Engineer: The target is the molybdopterin synthase sulfur carrier subunit from Pyrenophora tritici-repentis.

Target sequence: MAPGKAPAGHFSILYFAAASTFTGKTSEHLPAPVRARHVFTMLEERYPGIGDKVLSSCAVTVNLEYVDIGEEDAEQQIEEGDEVAIIPPVSSG

Starting antibody Fv, numbered sequentially along its heavy (H:) and light (L:) chains: VH: QVQLVQSGAEVKKPGASVKVSCKASGYISSGNFINWMRQAPGQGLEWMGWIFIIERDPTYADKFQGRVTFTLDTSISTAYMELSRLRSDDTAVYYCARTDGISFALDYWGQGTLVTVSS VL: DVVMTQSPLSLPVTLGQPASISCRSSQSLVDEQGDNNLHWYLQKPGQSPQLLIYLASNRASGVPDRFSGSGSGTDFTLKISRVEAEDVGVYYCMQTMTKPGTFGQGTKLEIK

In silico complex, binder last:
């Protein structure tokens, strides 16, 4: 298991590429346990517009495994201590 | 500017229950928590637990597990704490307080509700 | 439970002089992001507690800059550079790294 811990009642969220630019952060802690669909709700409240600008096209992992938060996995519980990554697509250019 | 306004003082006999309300005005995000603390006369602060608004999911400190219930009525922006099987050492001022869930610092507090348990 | 120990428990201070309050935890409060999950509150006589400092060193909105917090891991300090009459009350530290959240026993600051 990785050394450091999220504080009690939190999961860790990591922002890559456009997600990091939009939020101004590389990572933060958010409250857990929480259903996956509510993560996107909380992000929109904190970072207005993130839904349309970033989350609509991103991949999401929970503990390094890809999940379909907008569809099949919307009710998946994100637990205290989990690590969630927001991974926008890589542009070719 | 959030305000938390609590219900008035209560006098109870041992064995009874008390239900304290905490009404929020101003902006309260669904991603926030309402915390409950108590403070016995002349004593320090004790965390009793919280409720995560978006999930309606309470967490109780072990000491109070089985005697306390936190609920929400979002239609009137009110949180409730009910403590049962009261004892004289439950005499305290009970506070609600908010956190936005990020730092868990308690940035807005209710005015407190004195609950006195005496025979 | 994480034990939070404050010192001193009673702190008489002359107006205009500095004050310093120590808070020690029985376990480290630093998380994987490097933040220290330690907060300071002031409870003025007859009032509810109010937040002064969050995450060890960040002043809450509206808190005068004469208040500062420092420390890391298990040792934390709240400093008041010049004590004013309205600073009277009981100061509490609180940790939120580990459930249940726990408070220190309080430091009563008095003038003179």

Analyst: The structures are models, and every effect on binding is estimated from them without experimental testing.

Engineer: The first trial combines H:I102->D, L:Q33->D and L:M97->I. How does it fare?

Analyst: It underperforms the start in silico by a wide margin. Originally, H:I102 contacts target H10 and R46, L:Q33 meets target S27 and H29, and L:M97 lies against target K5 and P7. The variant cannot be placed reliably on the target, so contacts cannot tell us which replacement is responsible.

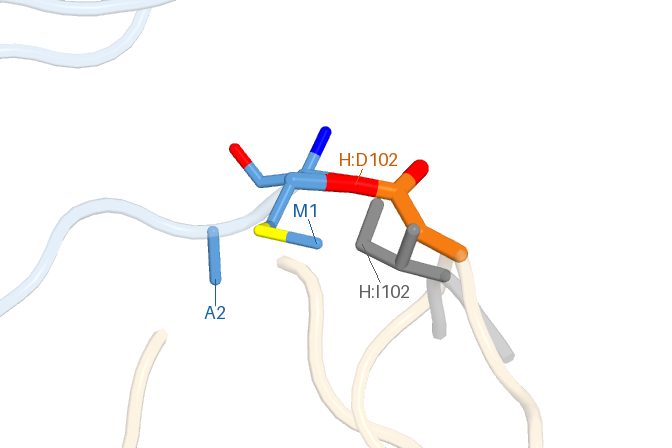
H:I102->D near target M1 and A2, with the old binder overlaid on the new pose, the old side chain gray, the new one orange and target residues blue. Here and below, any dashes link polar atoms that lie close in one sampled model; the text goes by what most predictions agree on, which may be fewer bonds.

Engineer: What about L:E32->S with L:T98->E?

Analyst: This pair underperforms in silico, and the start remains the running best. L:S32 keeps the backbone hydrogen bond with target K5 but exchanges contacts with target A6 and S12 for a hydrogen bond to target H29. L:E98 gains a salt bridge to target K5, while H:I102 loses its backbone bond to target H10. These mixed changes leave the cause unclear.

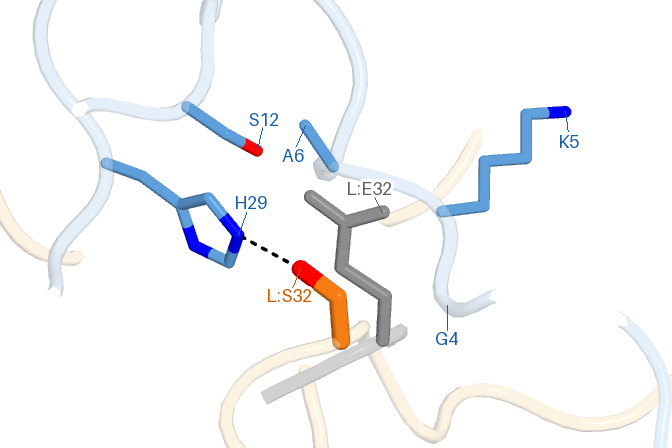
L:E32->S beside target G4, K5, A6, S12 and H29.

Engineer: And L:D31->M, L:T96->W and L:T98->V?

Analyst: They come out level with the start and are not kept. L:M31 rests against target P7 and H29 as the aspartate does. L:96 and L:98 only graze the target before and after, so the added hydrophobic surface probably finds little to cover.

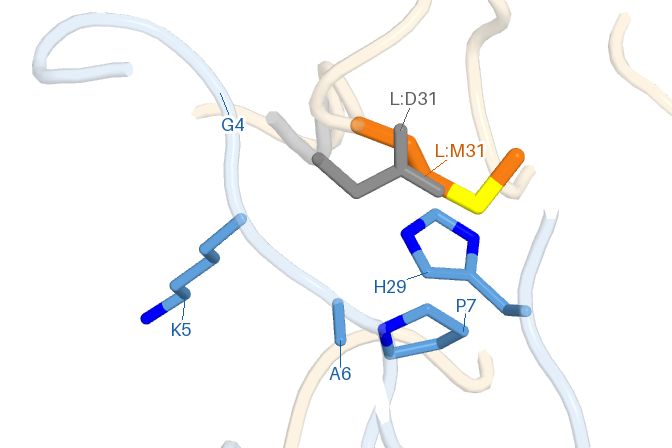
L:D31->M with target G4 through P7 and H29.

Engineer: What comes of H:G31->A, L:E32->S and L:M97->W?

Analyst: The combination outperforms the start in silico and becomes the running best. In CDR-H1, alanine's methyl group settles against target M42, which glycine hardly reaches. In CDR-L3, tryptophan retains methionine's contacts and adds target A6. L:S32 again hydrogen-bonds to target H29. Closer packing may explain the gain, but no single replacement can take the credit.

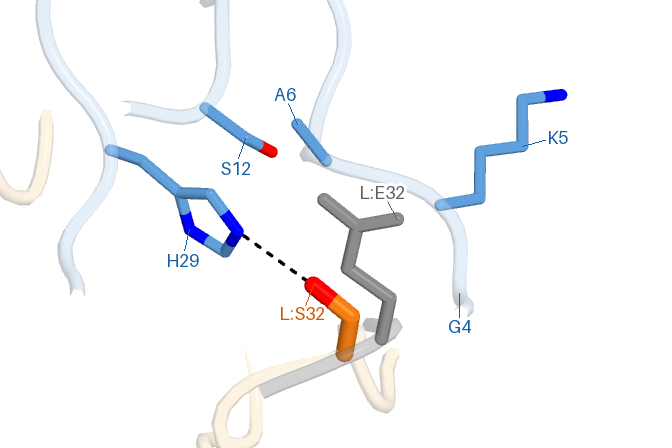
L:E32->S among target G4, K5, A6, S12 and H29.

Engineer: On that background, how do H:F52->L and L:T98->E do?

Analyst: They outperform the running best in silico, and both carry forward. The smaller leucine in CDR-H2 keeps target P31 but gives up target V34 and M42, while L:E98, like threonine, only brushes target A8. Elsewhere, H:Y27 gains a hydrogen bond to target E45 and H:A31 reaches target P31, as CDR-H3 loses its backbone bonds to target H10. The heavy loops may settle differently, though the replaced residues' own contacts do not explain the gain.

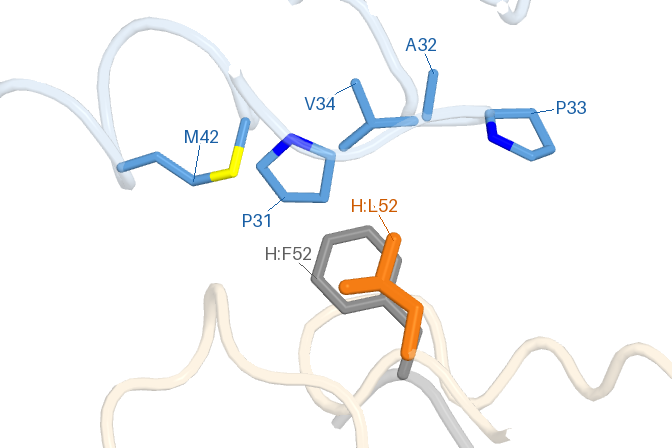
H:F52->L with target P31 through V34 and M42.

Engineer: What happens with L:W97->M and L:K99->L?

Analyst: The result is about even, so the running best stands. L:M97 drops the contact with target A6 but retains the backbone bond to target A8. L:L99 cannot form lysine's salt bridge to target E80, while L:E98 gains one to target K5. The changes may offset one another, or each may matter little.

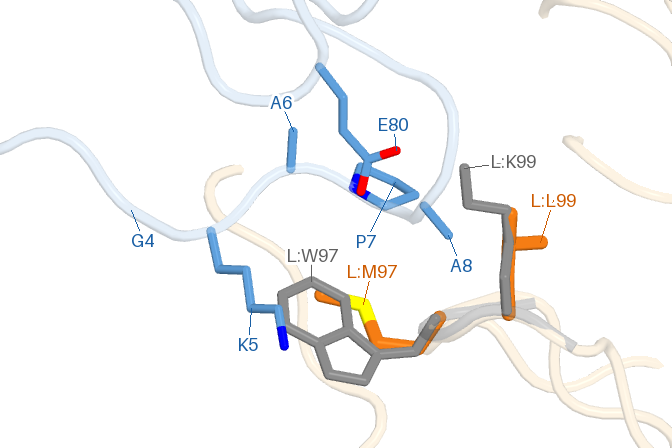
L:W97->M and L:K99->L with target G4 through A8 and E80.

Engineer: How about H:G101->E, H:I102->D and L:W97->M?

Analyst: In silico this slightly outperforms the running best, and all three replacements are kept. Beforehand, H:G101 bonds to target R46 through its backbone and H:I102 has no stable contact. Now both CDR-H3 carboxylates form salt bridges with that helical arginine, although H:D102 also sits near the like-charged target E28. L:M97 again gives up target A6, and L:E98 pairs with target K5. Charge pairing plausibly helps, and aspartate at H:102 is evidently tolerated here despite the first trial.

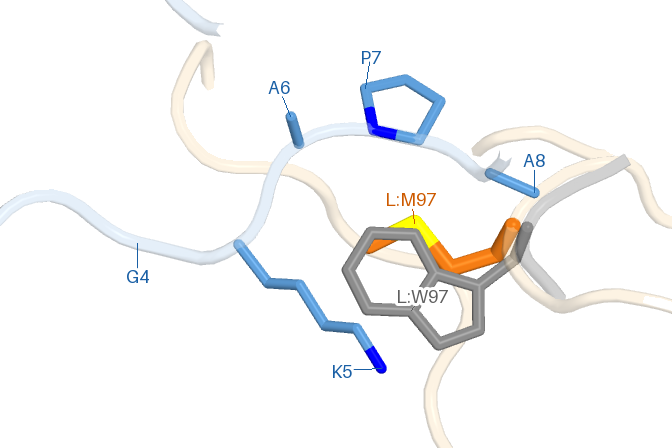
L:W97->M along target G4 through A8.

Engineer: What do H:E101->P and L:N37->L give?

Analyst: They roughly match the running best and are set aside. Proline loses the salt bridge to target R46, and leucine meets target P7 as asparagine does. H:D102 picks up a salt bridge to target K25, which might compensate.

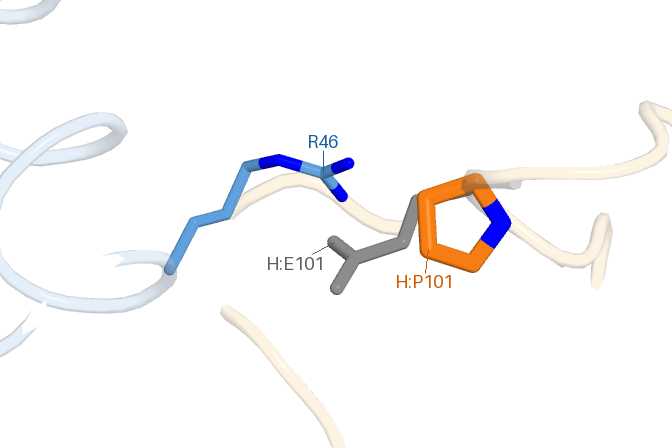
H:E101->P next to target R46.

Engineer: And H:S29->H, H:E55->F and L:T96->M?

Analyst: That variant underperforms heavily in silico and is dropped. H:H29 preserves serine's hydrogen bond to target E45, and L:M96 gains a backbone bond with target A8. The conspicuous loss is in CDR-H2, where H:E55 forms a salt bridge with target R35 and hydrogen-bonds to its backbone and to target H38. Phenylalanine covers that patch but can make none of those bonds, which is the likeliest explanation.

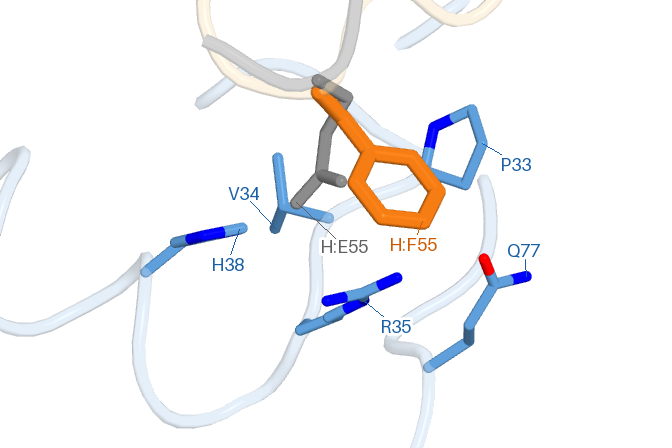
H:E55->F with target P33, V34, R35, H38 and Q77.

Engineer: How does H:S30->K with L:K99->Y compare?

Analyst: It underperforms in silico, leaving the running best unchanged. H:S30 bonds to target E45 through both backbone and side chain, and lysine keeps only the backbone bond while lying against the glutamate. L:Y99 loses the salt bridge to target E80. Since leucine at L:99 loses it too with no net cost, suspicion leans toward the missing serine hydroxyl.

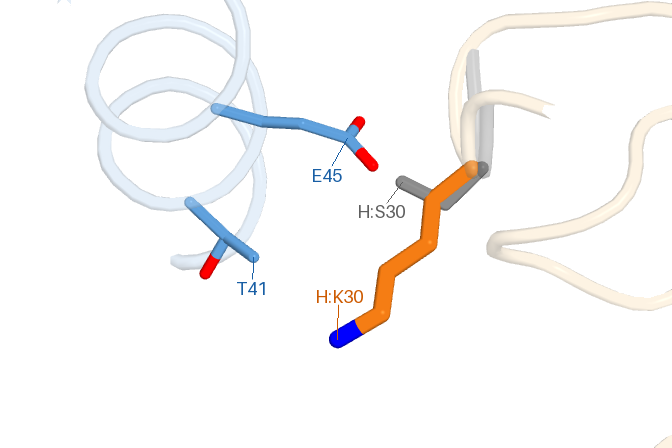
H:S30->K near target T41 and E45.

Engineer: What about H:E101->T and L:K99->F?

Analyst: They make no appreciable difference, and neither is kept. Threonine offers target R46 a hydrogen bond in place of a salt bridge. Phenylalanine loses the pairing with target E80 and only skims target A8. Neither salt bridge appears essential.

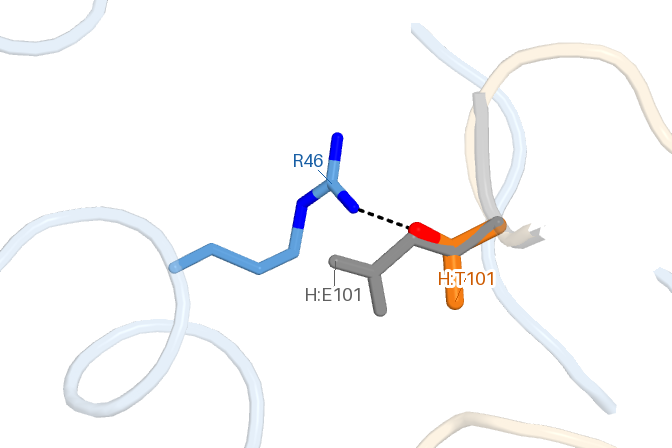
H:E101->T beside target R46.

Engineer: How do H:S30->Y, H:E55->H and L:Q33->M fare?

Analyst: Together they greatly underperform the running best in silico and are discarded. H:Y30 lacks the side-chain bond to target E45. H:H55 bonds to target Q77 instead of target R35 and H38. L:M33 lies along the target strand from S27 to H29 without glutamine's hydrogen bonds. Each replacement removes polar contacts, so the cost may be shared.

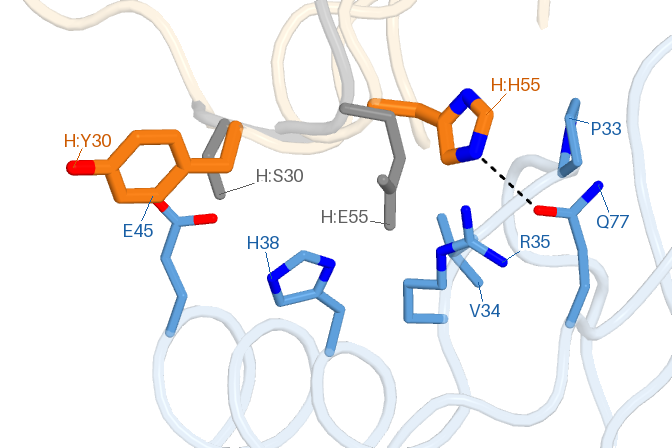
H:E55->H and H:S30->Y with target P33, V34, R35, H38, E45 and Q77.

Engineer: What follows from H:F33->W and L:M97->I?

Analyst: The pair slightly underperforms in silico, so the running best holds. Tryptophan keeps target G9 and P31 and adds target A32, while the branched isoleucine loses methionine's contact with target P7. H:E55 also loses its salt bridge to target R35. Either change in shape could disturb the fit.

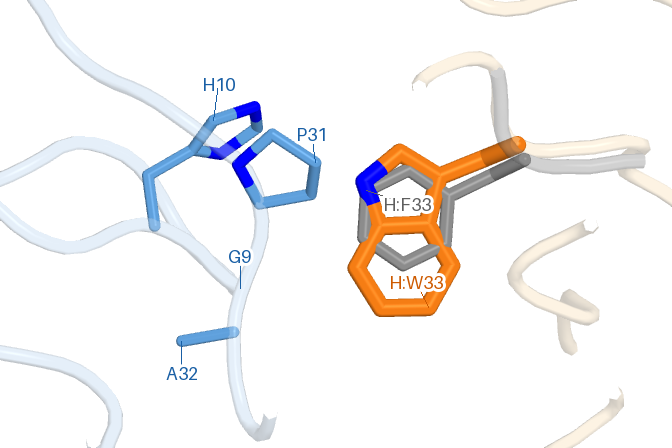
H:F33->W with target G9, H10, P31 and A32.

Engineer: And H:A31->G with L:N37->I?

Analyst: This narrowly outperforms the running best in silico, and both are kept. Glycine loosens the contact with target P31 and M42, while isoleucine sits against target P7 as asparagine does. Elsewhere, H:D102 gains a salt bridge to target K25 and L:D31 a hydrogen bond to target H29. Both also appear in the level trial containing L:L37, so the contacts do not clearly explain this small gain.

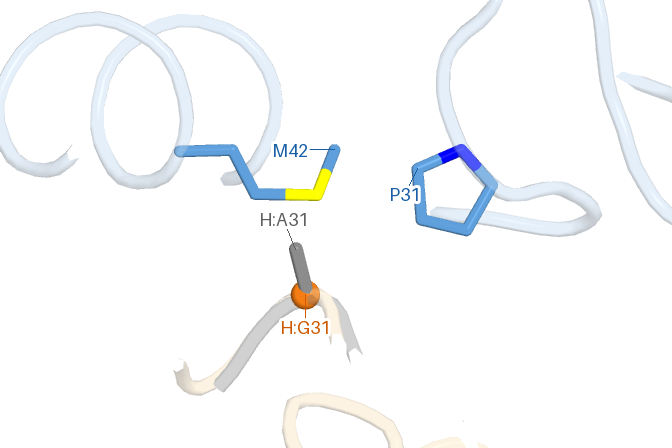
H:A31->G near target P31 and M42.

Engineer: Which design is best overall?

Analyst: The one from that trial, which far outperforms the start in silico. It carries H:F52->L, H:G101->E, H:I102->D, L:E32->S, L:N37->I and L:T98->E.

Its sequence: VH: QVQLVQSGAEVKKPGASVKVSCKASGYISSGNFINWMRQAPGQGLEWMGWILIIERDPTYADKFQGRVTFTLDTSISTAYMELSRLRSDDTAVYYCARTDEDSFALDYWGQGTLVTVSS VL: DVVMTQSPLSLPVTLGQPASISCRSSQSLVDSQGDNILHWYLQKPGQSPQLLIYLASNRASGVPDRFSGSGSGTDFTLKISRVEAEDVGVYYCMQTMEKPGTFGQGTKLEIK

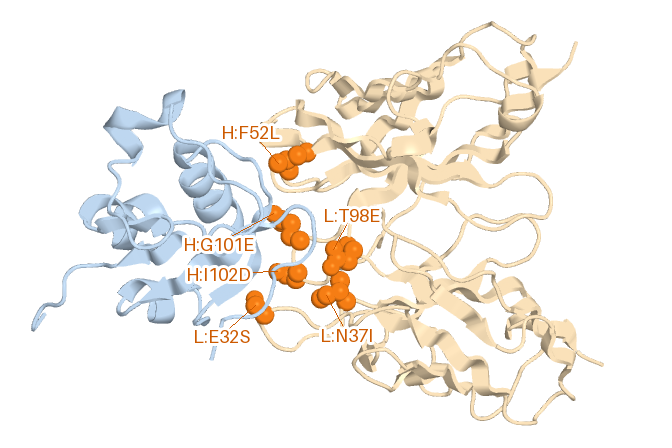
The whole final complex, with the target pale blue, the binder pale orange and side chains that differ from the start as orange spheres.

Engineer: What does this target want from a binder?

Analyst: The predictions favor well-placed polar groups, though every trial combines replacements, so individual roles are inferred. They favor glutamate at H:55 for target R35 and H38, serine at H:30 for target E45, and glutamine at L:33 for target S27 and H29. An acidic CDR-H3 suits target R46 and K25, with aspartate at H:102 and more latitude at H:101.

For packing, they favor H:F33 and H:L52 on target P31, and H:I54 against the target helix at H38, T41 and M42. Around target P7 sit H:F104, L:I37 and methionine or tryptophan at L:97, while L:S32 and L:E98 engage target K5. The lysine at L:99 seems dispensable.

They argue against large side chains at H:30, rings at H:55, giving up glutamine at L:33 and, more tentatively, isoleucine at L:97. In these models, extra bulk is a poor substitute for the hydrogen bonds it displaces.